# Changes to a nanobody against a bacterial glyoxalase-superfamily protein

The target was a bacterial protein of the glyoxalase/bleomycin resistance protein/dioxygenase superfamily.

Target sequence: MLNKVLLYARDPQQTSAFYQRYFGFAVHADDGDGIIELASAEGGAHLLIHQAAKSVKLGQVGVKLVFDVQDIEAFKLRSAALGLSFGSTHQADGYAFANAKDPDQNPVSISSRAFRTRA

Starting nanobody, numbered sequentially rather than by an antibody scheme: QVQLQESGGGLVQPGGSLRLSCSASGSLSGRNIMGWYRQALGKQRELVANISDDGKAAYIDSVKGRFTISRDNAKNMVYLQMNSLKPEDTAVYFCNAEKFLGPFIMNFDSYWGQGTQVTVSS

The two are predicted to dock like this:
Amino acid sequence: MLNKVLLYARDPQQTSAFYQRYFGFAVHADDGDGIIELASAEGGAHLLIHQAAKSVKLGQVGVKLVFDVQDIEAFKLRSAALGLSFGSTHQADGYAFANAKDPDQNPVSISSRAFRTRA
Amino acid sequence: QVQLQESGGGLVQPGGSLRLSCSASGSLSGRNIMGWYRQALGKQRELVANISDDGKAAYIDSVKGRFTISRDNAKNMVYLQMNSLKPEDTAVYFCNAEKFLGPFIMNFDSYWGQGTQVTVSS
């Protein structure tokens, strides 16, 4: 199974705070190895946040973190009131999604695909 | 427990203005967003605007530039100034206080007012 996703961050505290504030993560462990581990109360993979070397250019991987959200427009308004603005809502077959970036330019998405009712 | 009470609804002509008020009594218990929803006859309730406890506001596209949400933390009040009203703004408007928990929409713990009617008609 995929258990962990490691994110390189310019500022691990800032990136950790982003996922805690907007996506319901909490600090799971700090084992003194320089990695912040975040877990969500809803389960799923843990996020590992690790300091990037100064020479590393961040946000270069074609990977997107996707979060299941039932009401995309309500989530966008709530997150915007708390400081995170998503882009335009995209309509797909029976669901919607919207995109944003984390502090290190990693793509994140909210998507209702998991809740879609199929005919 | 918090109780929410709306006021300021009424009948107004197209192009007119109304100011809705919502008073909150009691403890918000960590609710960090207050907002206004509306429900037109035969439609689902929709979020219209919300505001965080530090005053940052957000709006749906159909009301941007016409509606302004504000809050007075000292009086525990939230307001919705509605300008350039259109017939499609006709609805019952509900005040809401909620705690944003990220994607946890199914377990969202929120408080609702009883609603105030806004009617925009010639």

All structures and effects on binding were computed predictions, not measurements.

Round 1. The binder received S52A, Y59L, F104I and F108T. In CDR2, S52 had hydrogen-bonded to the backbone of target A81 and Y59 had grazed target L77; in CDR3, F104 had rested on target E42 and F108 had lacked a steady partner. The prediction suggested essentially unchanged binding, so the starting design remained the running best. A52 and I104 kept the old packing, but the hydrogen bonds from binder positions 52 and 50 disappeared. Either those bonds mattered little here or another change compensated.

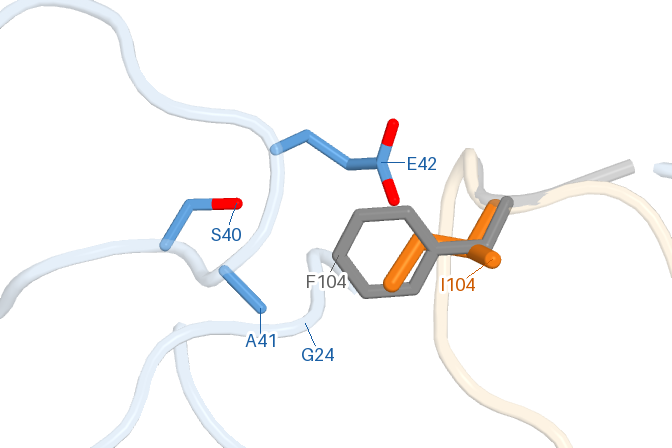
F104I beside target G24, S40, A41 and E42, with the old side chain gray, the new one orange and target residues blue. The close-ups each come from a single predicted structure, whose polar contacts are dashed; the description keeps to bonds found in a majority of the models.

Round 2. G102Y replaced a CDR3 glycine that had brushed target Y22, F23, G24 and F75. This form was predicted to bind worse than the running best and was dropped. It could not be placed reliably, so its contacts were unknown. A tyrosine may have crowded that surface, or the loop may have needed glycine's backbone freedom.

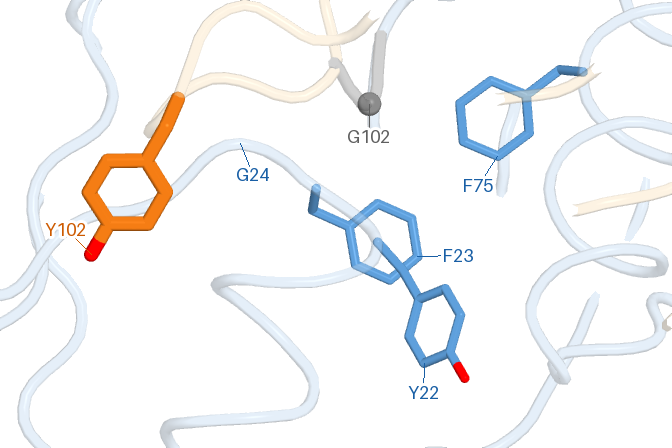
G102Y laid onto the earlier pose, near target Y22, F23, G24 and F75.

Round 3. I33L, K56R, F104Y and F108Y came together. Binder I33, in CDR1, had lain against target R78 and L82, K56 against target A81 and G83, and F104 against target E42, while F108 had no lasting contact. In predicted binding, the advantage went to the variant, which became the running best. The new side chains had the same partners as the old. Binder A58 gained contact with target A81, while binder N50 and S52 lost some packing. These small differences did not explain the gain or single out a change.

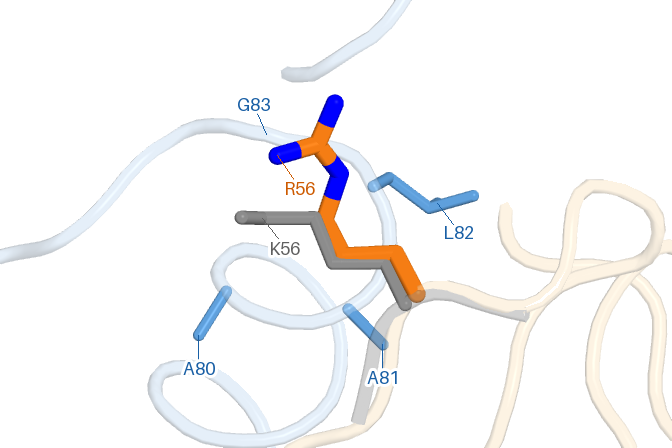
K56R beside target A80, A81, L82 and G83.

Round 4. R31I exchanged a charged CDR1 residue, which had made no steady target contact, for a hydrophobic one. The computed reading was a probable gain in affinity, and the change was carried forward. I31 did not engage the target either, but the pose shifted. Binder Y104 settled onto target Y22, F23 and G24, binder F100 left target Y22 and F75, and binder Y37 lost its hydrogen bond to target R78. The benefit was presumably indirect, perhaps arising from a better seating of CDR3.

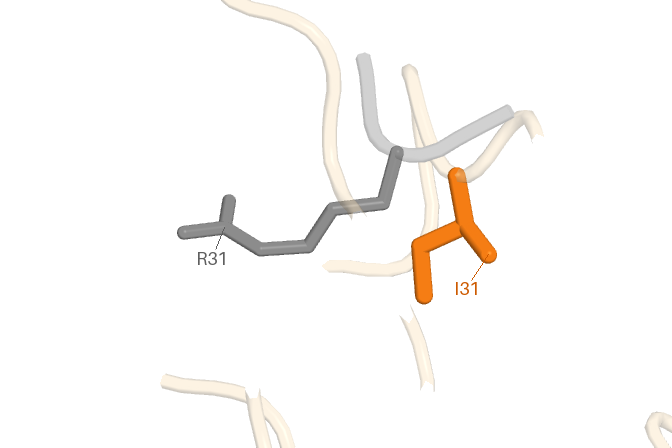
R31I with the old binder laid onto the new pose and no target residue near enough to draw.

Round 5. The binder changes were N50T, R56Y, Y59N and E98Q. N50 and R56 had hydrogen-bonded to the backbones of target L77 and A81 respectively, Y59 had grazed target L77, and E98 had formed a salt bridge with target R78. The target was expected to be bound far worse than by the running best, which stayed. T50 only packed against target L77, Y56 scarcely reached target A81, and binder S52 lost its hydrogen bond. Q98 still hydrogen-bonded to target R78 but offered no opposing charge. Weakening these polar links together plausibly caused the loss.

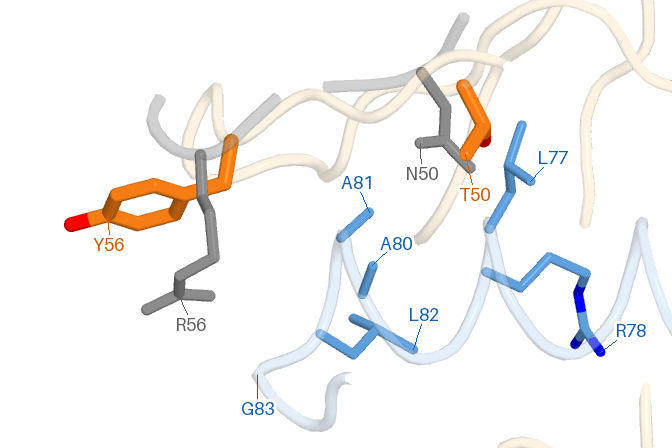
R56Y and N50T with target L77, R78, A80, A81, L82 and G83.

Round 6. The binder took N50F, R56M, F100W and Y108W. N50 and R56 had bonded to the target backbone, F100 had touched target L82, and Y108 had leaned on target R78. The modelled effect was strongly unfavorable, and nothing was kept. In a shifted pose, F50 met target L77 and R78, and W100 spread across target F75, R78, S79 and L82. However, the hydrogen bonds from binder positions 50 and 56 were gone, and binder I60 left target L77. The larger rings may have pushed the binder out of a better fit.

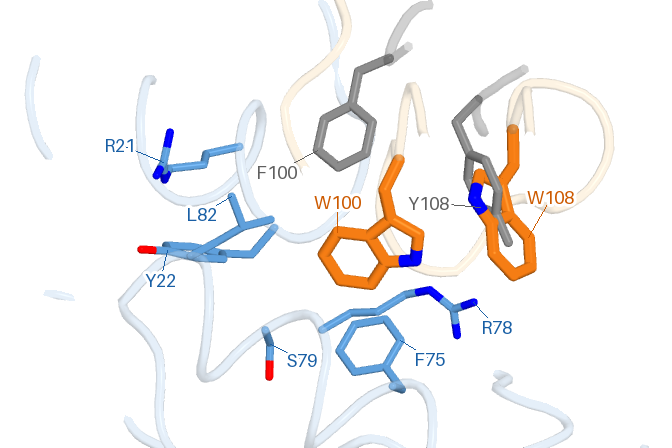
F100W and Y108W near target F75, R78, S79 and L82, with the old binder laid onto the new pose.

Round 7. D53S, G102N, P103N and M106G were combined. Binder D53 and G102 had lacked steady partners, P103 had skimmed target R21, and M106 had rested on target F75. The calculation suggested much poorer binding, and the running best stood. N103 hydrogen-bonded to target R21 and binder I105 gained packing, but G106 lost touch with the target, and binder L33, I60 and E98 each lost packing. Stripping methionine from an aromatic partner was a plausible cost, as was replacing G102, though neither was isolated here.

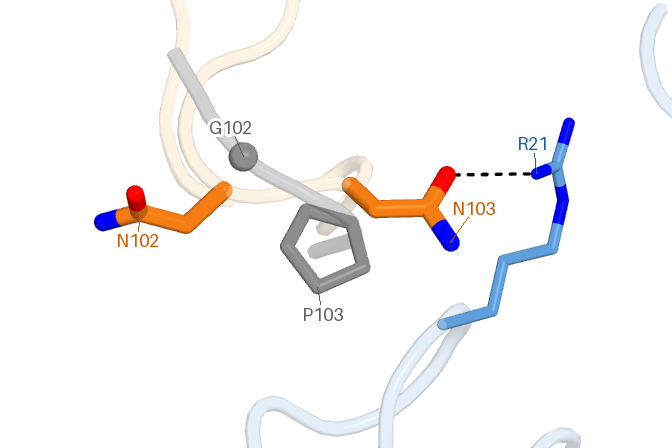
P103N and G102N near target R21.

Round 8. The binder changes were L33G, R56K, Y59S and E98S. L33 had covered target R78 and L82, R56 had engaged target A81 and G83, Y59 had brushed target L77, and E98 had paired with target R78. This form was predicted to perform far worse than the running best and was discarded. No dependable pose emerged. Removing both a hydrophobic neighbor and the charge partner of target R78 seemed the likeliest cause.

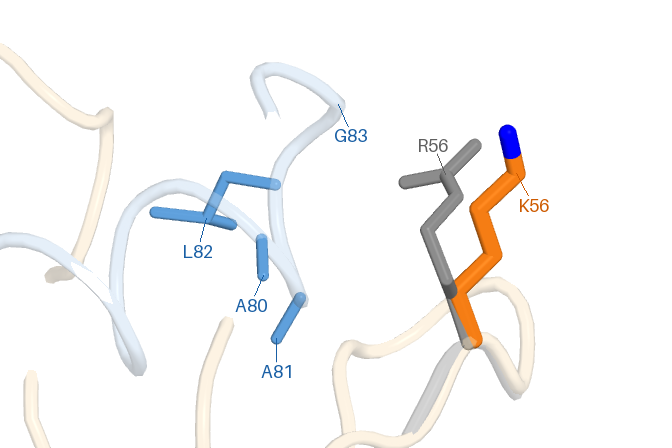
R56K laid onto the earlier pose, beside target A80, A81, L82 and G83.

Round 9. I105Y altered a CDR3 residue that had nestled against target R21, Y22 and L82, its backbone hydrogen-bonding to target R78 and to the backbone of target R21. In predicted binding, the running best kept a large advantage. The variant's placement was too uncertain to show contacts. A long, rigid tyrosine probably could not fill isoleucine's space without displacing the backbone that made those bonds.

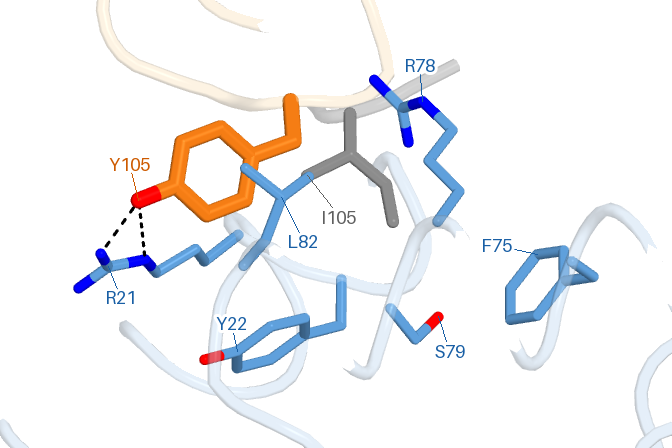
I105Y among target R21, Y22, F75, R78, S79 and L82.

Round 10. L33F and E98W put aromatic rings at binder positions that had both contacted target R78, L33 by packing and E98 also by a salt bridge. The computed reading was a large probable loss in affinity, so neither was kept. The complex had no trustworthy arrangement. Tryptophan cannot pair charges with arginine, and the added bulk may also have crowded the target helix.

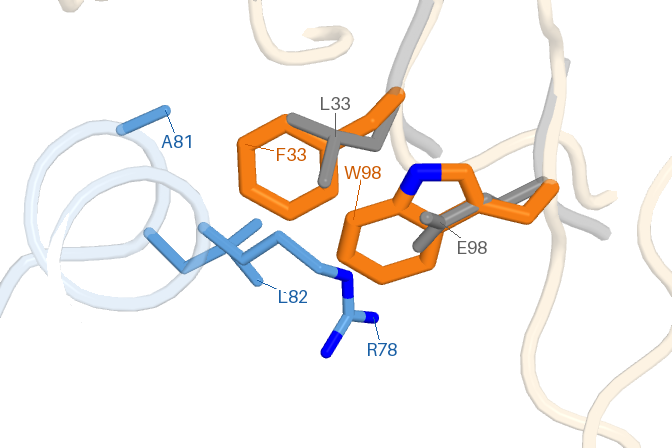
L33F and E98W laid onto the earlier pose, near target R78, A81 and L82.

Round 11. N50H accompanied I105V. Binder N50 had bonded to the backbone of target L77, and I105 had sat against target R21, Y22 and L82. After these changes, the target was expected to be bound far less well, and the running best remained. New contacts could not be assigned. Valine may have underfilled the space, or histidine may have fitted poorly against the helix; this round could not separate the two.

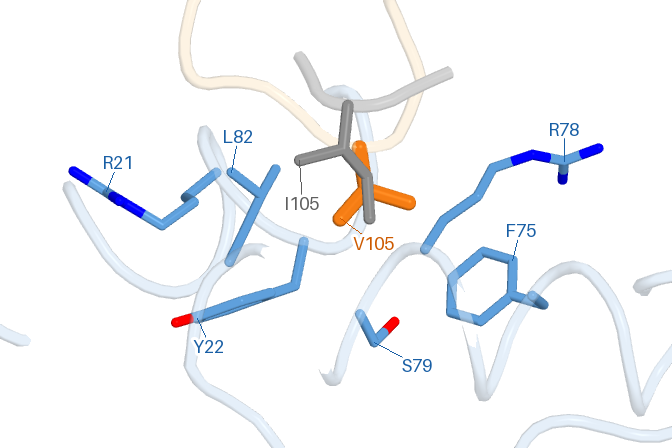
I105V among target R21, Y22, F75, R78, S79 and L82.

Round 12. The binder received S52Y and Y108D. S52 had hydrogen-bonded to the backbone of target A81, and Y108 had lain against target R78. The predicted effect was strongly unfavorable, and both were dropped. With no reliable pose, the reasons were conjectural. Tyrosine may have been too large for serine's place, and aspartate, despite its complementary charge, lacked the flat ring that suits packing against arginine.

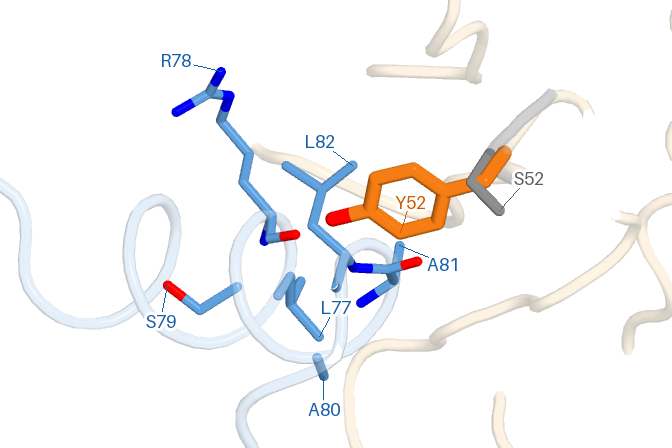
S52Y laid onto the earlier pose, along target L77 through L82.

Round 13. M34L and P103N changed a CDR1 residue with no steady target contact and the CDR3 proline that had skimmed target R21. The prediction suggested better binding, and this variant became the running best. N103 packed against target R21 and hydrogen-bonded to it, binder I105 gained contact with target F75, and L34 remained unengaged. Asparagine's polar amide offered a plausible explanation, but M34L could have contributed, and the same hydrogen bond had not rescued round 7.

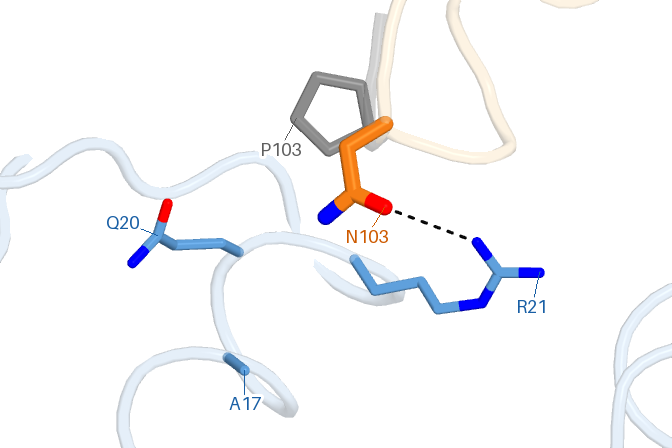
P103N near target A17, Q20 and R21.

Round 14. R56L was paired with M106D. Binder R56 had rested on target A81 and G83, and M106 on target F75. This form was modelled as binding far worse than the running best and was set aside. L56 retained only target A81, D106 lay against target E42, and binder Y104 lost its packing on target F23 and G24. Trading a hydrophobic contact for neighboring negative charges probably hurt, although the changes were not separated.

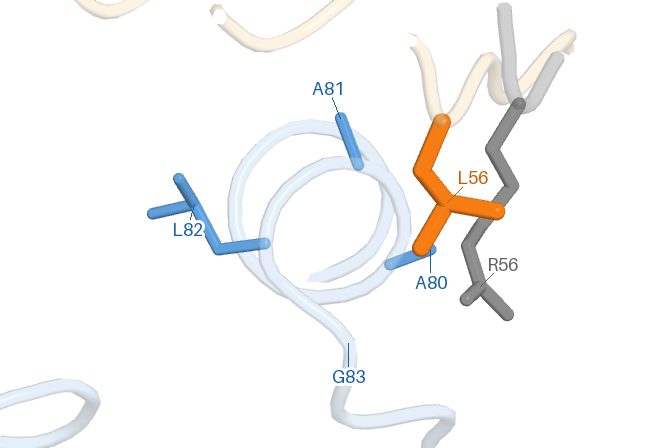
R56L beside target A80, A81, L82 and G83.

Round 15. CDR3 received E98L, F100L, N103G and D109N. E98 had paired with target R78, F100 had touched target L82, N103 had bonded to target R21, and D109 had no steady partner. Predicted binding heavily favored the running best, which was retained. L98 touched target R78 without a salt bridge, while L100 and G103 hardly reached their partners. Binder Y37 and Y108 gained hydrogen bonds to target R78 as binder I105 lost its own. The new bonds apparently could not offset the lost charge pairing and packing.

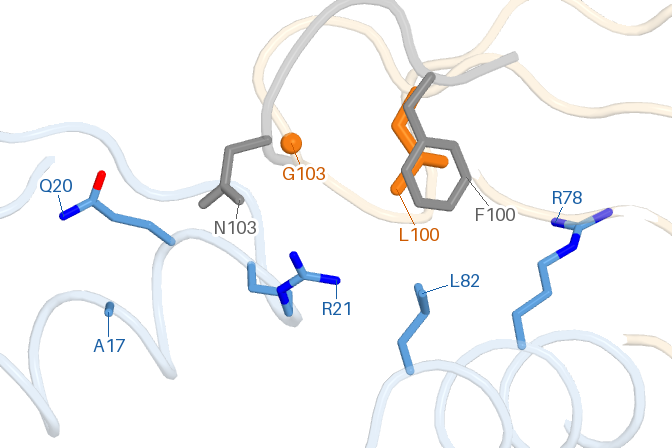
N103G and F100L with target A17, Q20, R21, R78 and L82.

Round 16. R56M alone replaced the binder arginine that had lain against target A81 and G83. The computed reading was probably no real difference in affinity, so the running best stayed. M56 kept only the contact with target A81. The positive charge and the reach to target G83 therefore seemed dispensable, which cast more suspicion on M106D in round 14.

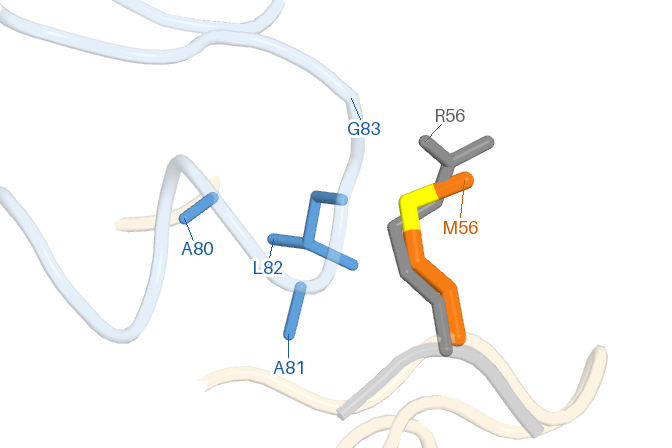
R56M beside target A80, A81, L82 and G83.

The overall best was the design from round 13, carrying R31I, I33L, M34L, K56R, P103N, F104Y and F108Y. It was predicted to bind far better than the starting nanobody, with moderate confidence in its modelled interface.

Final sequence: QVQLQESGGGLVQPGGSLRLSCSASGSLSGINLLGWYRQALGKQRELVANISDDGRAAYIDSVKGRFTISRDNAKNMVYLQMNSLKPEDTAVYFCNAEKFLGNYIMNYDSYWGQGTQVTVSS

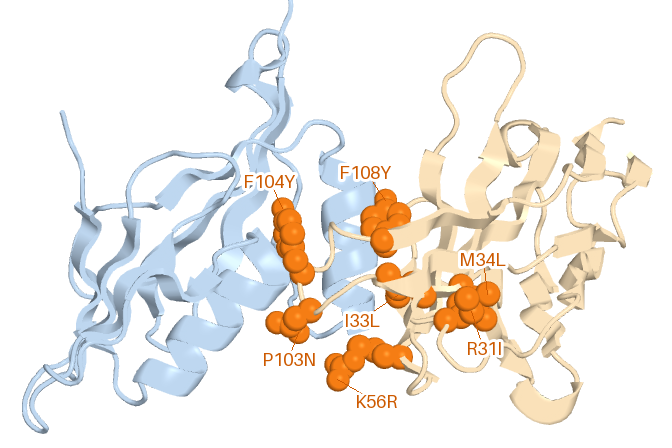
The whole final complex, with the target pale blue, the binder pale orange and side chains that differ from the start as orange spheres.

The predictions favored a binder that gripped the target helix from F75 to L82, especially target R78. Around that arginine they favored an acidic E98, an aliphatic L33 and an aromatic Y108, with binder F100 against target L82. Every variant lacking E98 fared far worse, although each carried other changes. Along the same helix, the binder's small polar N50 and S52 bonded to the backbone, while its nonpolar L47, A58 and I60 covered target L77. Binder position 56 accepted either arginine or methionine.

At the neighboring target patch, R21 through G24 together with F75, the favored CDR3 offered a hydrogen-bonding N103, an aromatic Y104, a closely fitting I105 and a hydrophobic M106. Away from the contacts, isoleucine was favored over arginine at binder position 31. The clearest things to avoid were tyrosines at binder positions 102 and 105, each tested alone. Combined changes also argued, less directly, against bulky rings at binder positions 33, 50, 52 and 98, glycine or aspartate at binder position 106, and leaving target R78 without its salt bridge.